# Designing a minibinder against a YCII-related protein

The target is a YCII-related domain-containing protein from Actinomycetes, and the sequence used here may be one domain of it.

Target sequence: MLRVHYTGTEADSAPYTAAHVDYLRRHHADGTFLLSGQTVPSEDGGVIVACGVDRDTAEAIAAQDPFVVAGVARYEITTVAAGRAHPGLADILAARSTTRA

Starting binder, 87 residues: SEEEEEEEEEETEEERKEALMTSYSAIFEKLAKNNMLDSKEVKYIHANPFAQLGISDAELDRILKRNGGKLSAKEFKALLRKVLASQ

The two are predicted to dock like this:
């Protein structure tokens, strides 16, 4: 799980939003990001559910976020062992676990 | 209404590319010193946005060498426009 925090205000990120959305779109397309969204309320930042990558790779991916490059956001990364999941999500998670022994 | 749909779709793509130009230009301004990015800064940006836009490391190195190891805001925007147009 990638928890995204604004370093200042949400409004500080506005100039970089198009690049940030483009970054999210690419990682959704490659299957690394299963979900991305703003918190409610949106001022609290965002959440990304990533899968199929180890911690070092997740850190590298997070550092590539245009929000991080611009210094308007920071990531907090939590590695989660999937215990229970909705059957549809479980199938997706199983398909993505090819890199683990 | 076909023309409106085509203009709407083309306008959306044009809007997306313009928004990307604006966003990456703002990142340049955030990182640049004296309106210049040095080779380390350009490679940092390249690892994040330009690698995904289809420029190889070798092509970027050639551009930097030709420009004395730095890019101005104008040179960066010109490069970015060229890359986005090829998409």

The site is largely helical and has two parts. One stretch of the target offers Pro15, Tyr16, Ala18 and Ala19, followed by the charged Asp22, Arg25 and Arg26. The other offers Gln64 and the nonpolar Pro66, Val69 and Ala70. The binder's first helix lies across both parts, while its second reaches the target's Arg26 and Val69.

All structures and effects on binding are computational calls, based on how a prediction model judges the interface, and none is measured. Each variant is built on the running best, initially the starting binder, and its swaps refer to binder positions.

## 1. A19L, I27F and K30H

After A19L, I27F and K30H, the binder is predicted to show a loss in affinity relative to the running best. In the binder's first helix, Ala19 originally grazes the target's Ala18, Ile27 rests on its Tyr16 and Pro66, and Lys30 lies against its Ala70. The variant cannot be placed reliably on the target. Added bulk may crowd this face, but no single swap can be blamed.

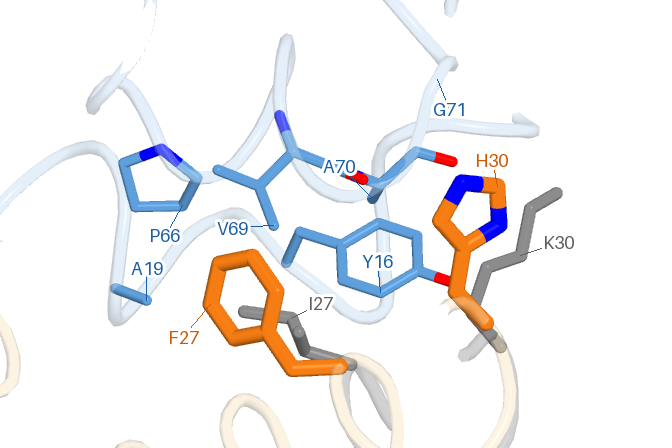
I27F and K30H near the target's Tyr16, Pro66 and Ala70, with old side chains gray, new ones orange and target residues blue. Each close-up shows one of several predicted models, with close polar atoms joined by dashes; only those that persist from model to model count as bonds in the text.

## 2. A26I and K30F

The binder with A26I and K30F underperforms the running best in predicted binding. Its Ala26 packed against the target's Tyr16, and its Lys30 against the target's Ala70. Both replacements are bulky and hydrophobic, and no dependable binding arrangement emerges. A nonpolar patch can reward such side chains only if it has room for them.

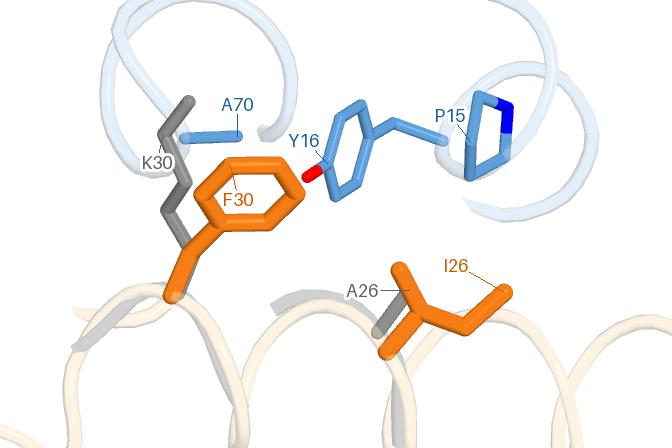
A26I and K30F, overlaid on the earlier pose, near the target's Pro15, Tyr16 and Ala70.

## 3. A47S and Q52P

A47S with Q52P, compared with the running best, is predicted to reduce affinity for the target. In the binder's second helix, Ala47 brushes the target's Gln64, and Gln52 hydrogen-bonds to its Arg26. Proline cannot make that side-chain bond, but the variant's placement is too uncertain to show which swap matters.

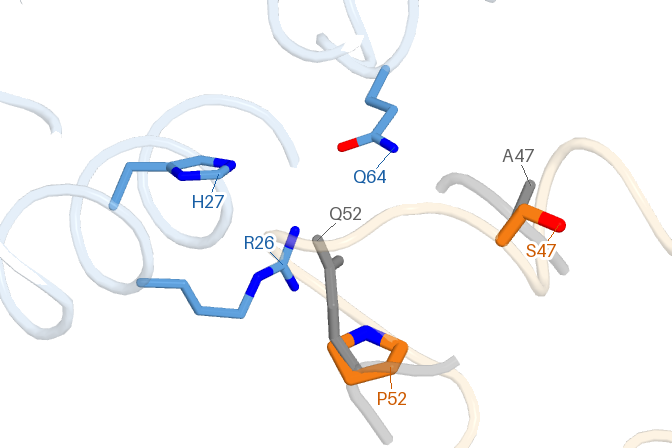
A47S and Q52P, overlaid on the earlier pose, near the target's Arg26, His27 and Gln64.

## 4. Y44L and N48Y

After Y44L and N48Y, the binder is expected to lose affinity relative to the running best. Its Tyr44 sat on the target's Val69, while its Asn48 lightly touched the target's Arg26 and Gln64. The swaps effectively move an aromatic ring one turn along the second helix. No trustworthy complex results, so the cause stays open.

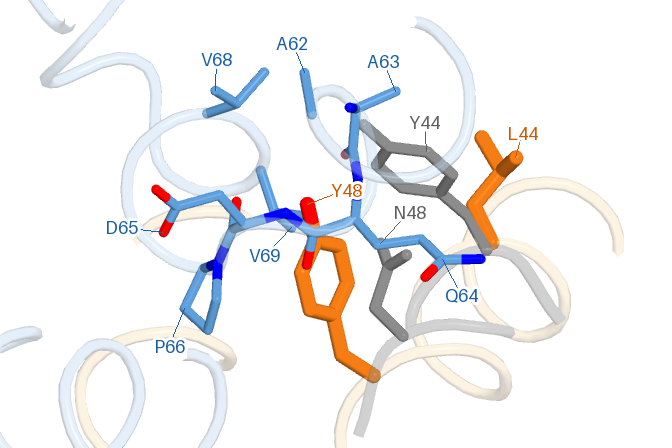
Y44L and N48Y, overlaid on the earlier pose, near the target's Ala63, Gln64, Pro66 and Val69.

## 5. A78K

The binder with A78K roughly matches the running best in predicted affinity. Position 78, in the binder's fourth helix, makes no lasting contact as alanine or lysine, so the new charge presumably has nothing on the target to act on. The swap is not kept.

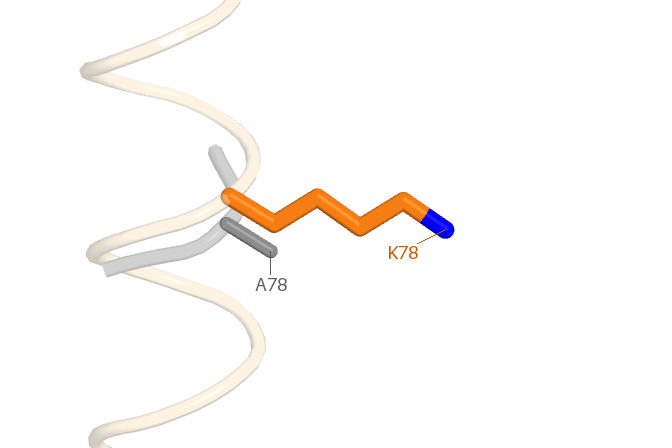
A78K, with no target residue close enough to draw.

## 6. E2S

E2S is predicted to preserve roughly the affinity of the running best. The binder's Glu2 lies in a loop at the start of the chain and has no regular partner on the target. The serine variant's placement is uncertain, which makes the tie weak evidence, and Glu2 stays.

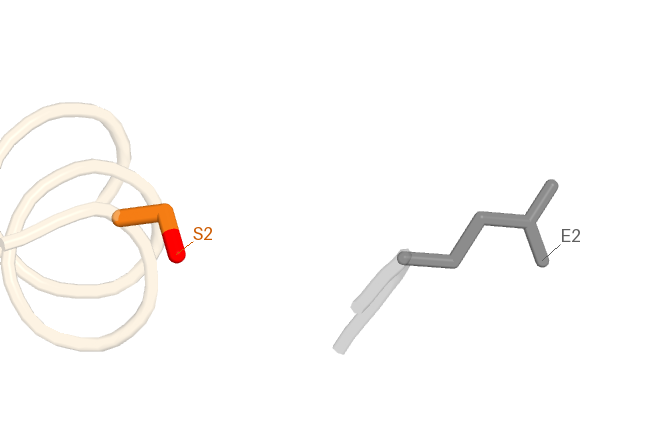
E2S, overlaid on the earlier pose, with no target residue near enough to show.

## 7. R16N and S23L

After R16N and S23L, the modelled binder shows a loss in affinity against the running best. Its Arg16 sat near the target's Arg25, so asparagine would relieve a like-charge pairing. Its Ser23, however, hydrogen-bonded to the backbone of the target's Pro15, Ala18 and Ala19. Leucine is larger and lacks a hydroxyl, which plausibly explains why no reliable complex forms, though the swaps are not separated.

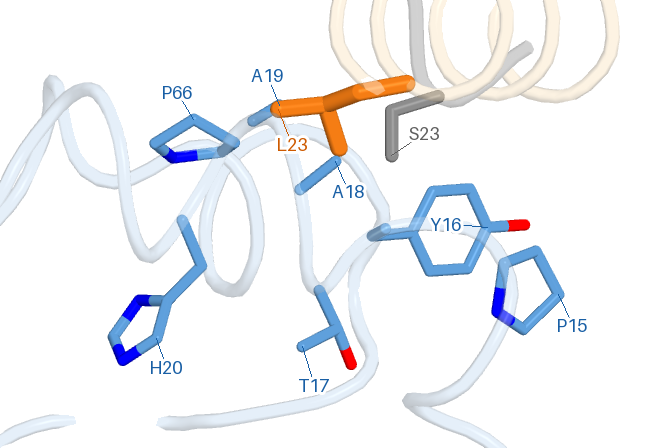
S23L, overlaid on the earlier pose, near the target's Pro15, Tyr16, Ala18 and Ala19.

## 8. P49W

The binder with P49W is predicted to outbind the running best. Its Pro49, in the second helix, only skimmed the target's Arg26, whereas tryptophan hydrogen-bonds to the target's Asp22. The indole NH is a natural donor for a carboxylate, though removing proline may also help by changing the helix backbone. P49W is carried forward.

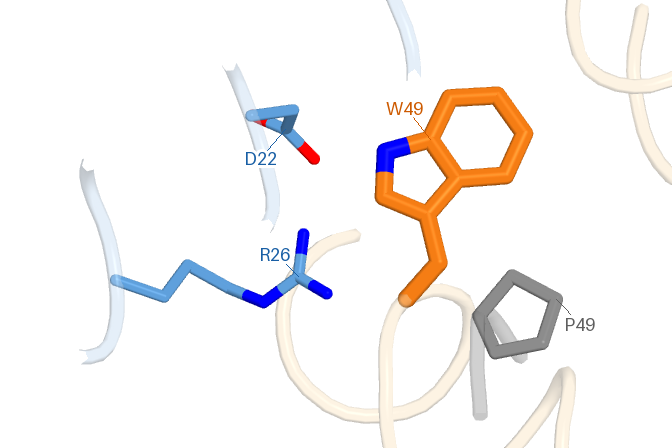
P49W near the target's Asp22 and Arg26.

## 9. M21F and Y44R

M21F with Y44R, compared with the running best, is predicted to enhance affinity for the target. The binder's position 21 has no persistent target contact before or after. Its Tyr44 by now hydrogen-bonds to the backbone of the target's Gln64 and packs against Gln64 and Val69. Arginine, whose stem is nonpolar, retains only the Val69 contact. These contacts do not explain the gain, and both swaps are kept.

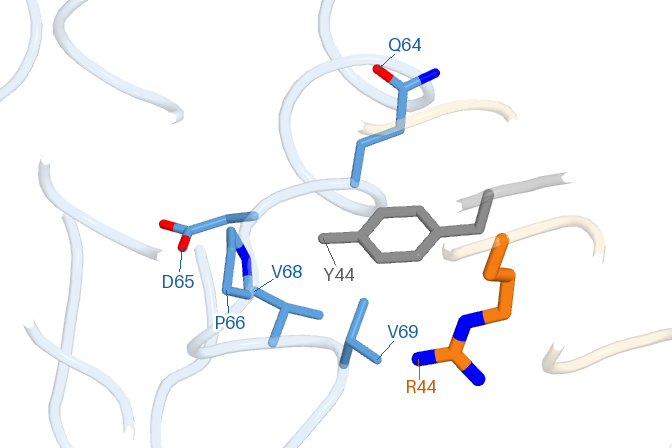
Y44R near the target's Gln64, Pro66 and Val69.

## 10. A26L and I27M

After A26L and I27M, the binder is computed to have lower affinity than the running best. Its position 26 shifts from the target's Tyr16 to Pro15, while Met27 keeps isoleucine's contacts with the target's Tyr16 and Pro66 and adds Val69. Nearby, the binder's Ser23 loses hydrogen bonds to the backbone of the target's Tyr16 and Ala19. The new side chains may be nudging the helix out of its close fit.

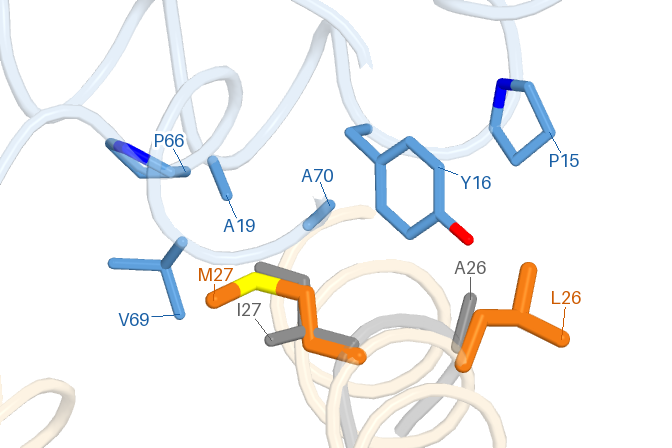
A26L and I27M near the target's Pro15, Tyr16, Pro66 and Val69.

## 11. N48K and W49L

The binder with N48K and W49L is predicted to outbind the running best by a wide margin. Its Asn48 packed against the target's Gln64, while Lys48 only brushes Ala63, Gln64 and Val69 there. The binder's Trp49 by this stage merely grazes the target's Arg26, and Leu49 has no sustained contact.

The contacts cannot account for so large a gain. Both new residues are good helix formers, so a better-shaped second helix is one possibility. Both swaps are carried forward.

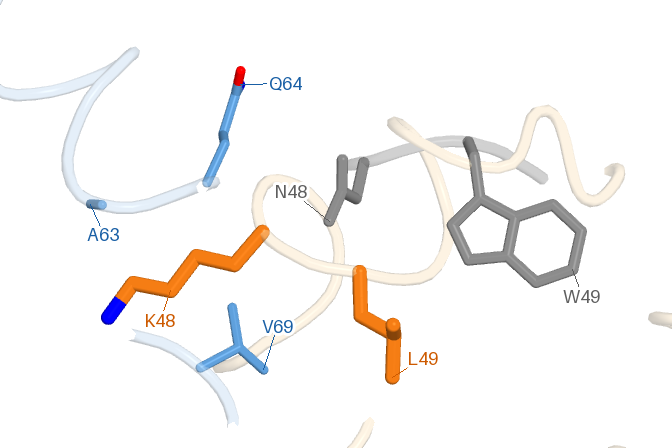
N48K and W49L, with the old binder overlaid on the new pose, near the target's Ala63, Gln64 and Val69.

## 12. Q52P and V83A

Q52P with V83A is predicted to reduce affinity compared with the running best. The binder's Gln52 hydrogen-bonded to the target's Arg26 and the backbone of its Gln64, whereas proline just skims Arg26. The binder's Lys48 settles onto the target's Gln64 and Val69, and its Leu31 leaves Val69. Position 83 stays off the interface, though shrinking it could loosen the binder's own fold. Either swap might be responsible.

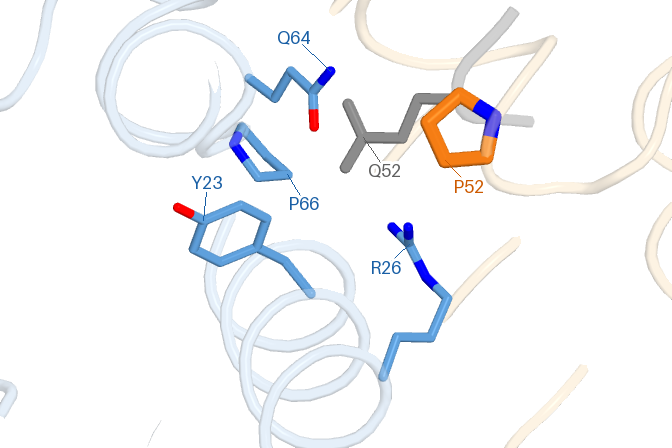
Q52P near the target's Tyr23, Arg26, Gln64 and Pro66.

## 13. A26K and K48S

After A26K and K48S, the binder is expected to show a drop in affinity from the running best. Its Lys26 keeps alanine's contact with the target's Tyr16 and adds Pro15. Its Ser48 touches the target's Ala63, Gln64 and Val69 as faintly as lysine did. A long, charged side chain may fit poorly at position 26, although serine could also weaken the second helix.

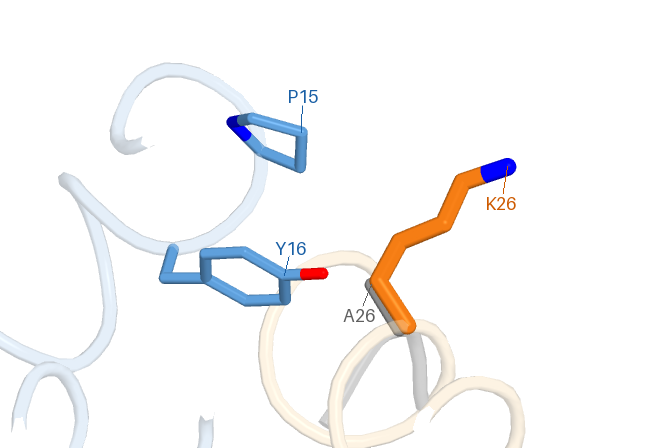
A26K near the target's Pro15 and Tyr16.

## 14. A26I

The binder with A26I alone underperforms the running best in predicted affinity. Isoleucine contacts the target's Pro15 as well as Tyr16, but the binder's Ser23 loses its hydrogen bond to the Tyr16 backbone and its packing on the target's Ala18.

Here the effect belongs to a single swap, and it agrees with every other variant that enlarges position 26. The likely reading is that alanine lets the helix sit close enough for Ser23 to engage fully.

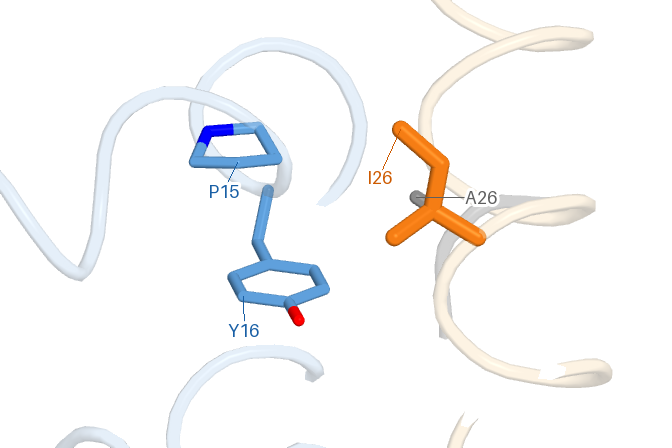
A26I near the target's Pro15 and Tyr16.

## 15. K30N and L31M

K30N with L31M, compared with the running best, is predicted to lower affinity for the target. The binder's Lys30 donates a hydrogen bond to the backbone of the target's Ala70, while the shorter asparagine only grazes Tyr16 and Ala70. Its Met31 rests on the target's Val69, as leucine did. The missing bond is the more visible change, though methionine may contribute.

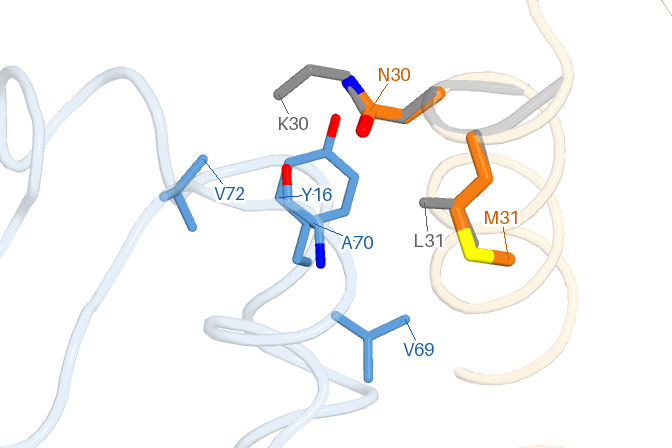
K30N and L31M near the target's Tyr16, Val69, Ala70 and Val72.

## 16. L20A and K30R

After L20A and K30R, the binder is predicted to show a large loss in affinity relative to the running best. Alanine removes most of the side chain that the binder's Leu20 laid against the target's Ala18 and Asp22. Arginine keeps the charge of Lys30 but brings a broader tip toward the target's Ala70. With no reliable placement for this variant, the cost cannot be divided between them.

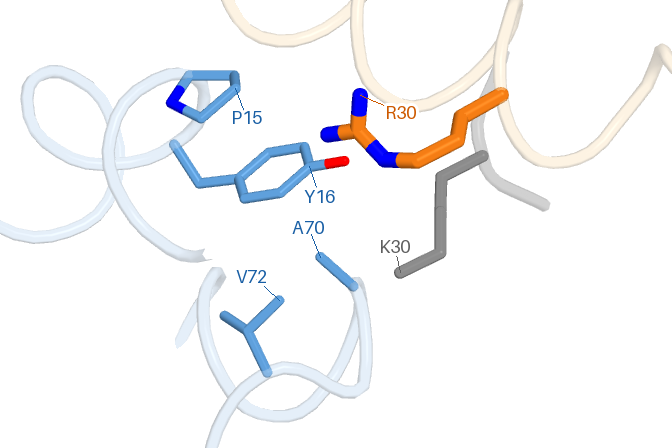
K30R, overlaid on the earlier pose, near the target's Pro15, Tyr16, Ala70 and Val72.

## 17. E41T, K48N and Q52P

The binder with E41T, K48N and Q52P is predicted to outbind the running best. Its position 41 stays clear of the target. The restored Asn48 packs against the target's Ala63 and Gln64, which lysine only brushed. Pro52 gives up glutamine's hydrogen bonds to the target's Arg26 and Gln64 but packs on Gln64, while the binder's Leu31 loses contact with the target's Val69.

Q52P also appears in two variants with weaker predicted binding, so its value may depend on its neighbours. Asn48 and Pro52 may fit around Gln64 together, but no swap is isolated. All three are kept.

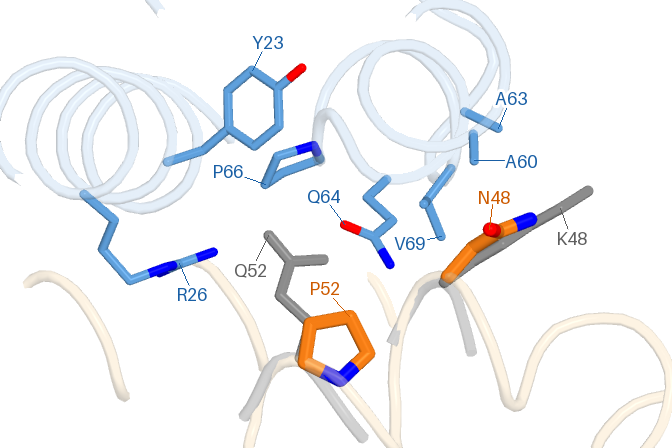
K48N and Q52P near the target's Arg26, Ala63, Gln64 and Val69.

## 18. E2S

E2S, now compared with the new running best, is predicted to leave affinity about unchanged. Neither glutamate nor serine at this loop position of the binder holds on to the target, which fits the earlier tie. The swap is not adopted.

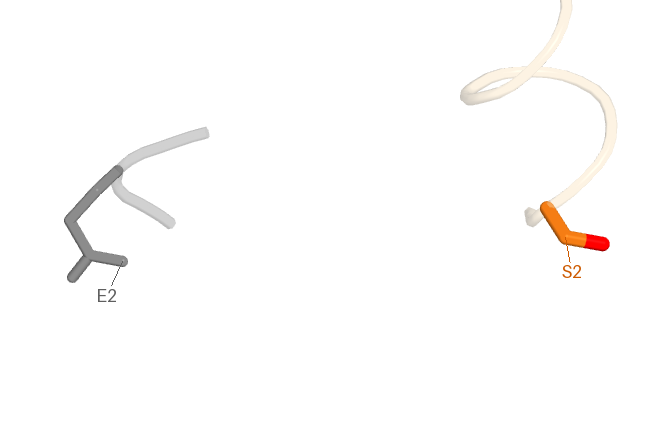
E2S, with the old binder overlaid on the new pose and no target residue close enough to draw.

## 19. E4L

After E4L, the binder is expected to show approximate parity in affinity with the running best. Its position 4 lies in a loop and makes no stable target contact either way, so leucine apparently finds no target surface to cover. Glu4 stays.

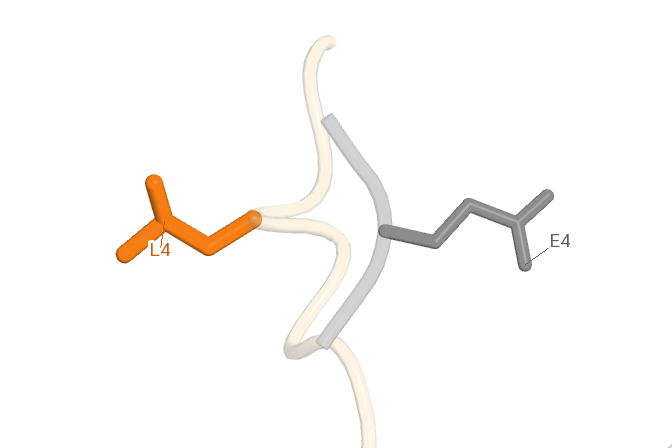
E4L, with the old binder overlaid on the new pose and no target residue near enough to show.

## The resulting design

The best design overall is variant 17, which is predicted to bind far better than the start, with a confidently modelled interface. It differs from the start by M21F, E41T, Y44R, P49L and Q52P, position 48 having returned to asparagine.

Final binder: SEEEEEEEEEETEEERKEALFTSYSAIFEKLAKNNMLDSKTVKRIHANLFAPLGISDAELDRILKRNGGKLSAKEFKALLRKVLASQ

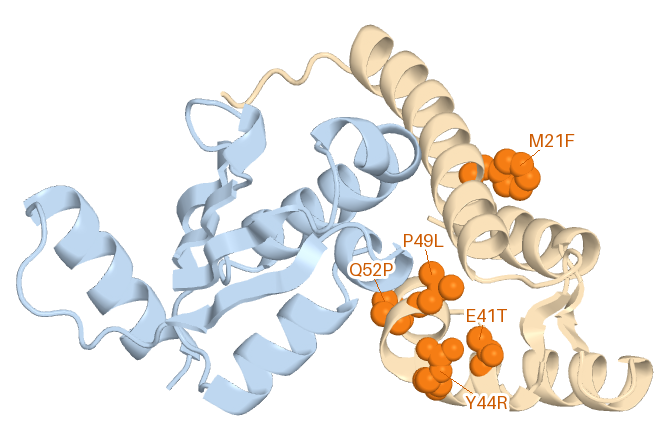
The whole final complex, with the target pale blue, the binder pale orange and side chains that differ from the start as orange spheres.

## What this target wants from a binder

The predictions favor a first helix that sits close to the target. At its centre, the binder's small, polar Ser23 hydrogen-bonds to the backbone of the target's Pro15, Tyr16 and Ala19, and its Ala26 leaves room for that approach. Hydrophobic packing surrounds them: the binder's Leu20 on the target's Ala18 and Asp22, Tyr24 on Ala19, and Ile27 on Tyr16 and Pro66. Long, basic side chains hold the ends, with the binder's Arg16 forming a salt bridge to the target's Asp22, despite the nearby Arg25, and its Lys30 bonding to the backbone of the target's Ala70. Of these binder positions, only 26 is tested alone.

On the second helix, the predictions favor compact residues around the target's Gln64. The binder's Ala47 hydrogen-bonds to it through the backbone, and Asn48 and Pro52 pack against it, though proline succeeds only alongside E41T and K48N. Leucine is retained at binder position 49 with no evident contact, perhaps for the shape it gives the helix.

The predictions argue most clearly against bulk at binder position 26. They also counsel against replacing Leu20, Ser23, Ile27 or Lys30, since every variant that does so is computed to bind less well. Isolated swaps at the binder's distant positions 2, 4 and 78 bring no predicted benefit.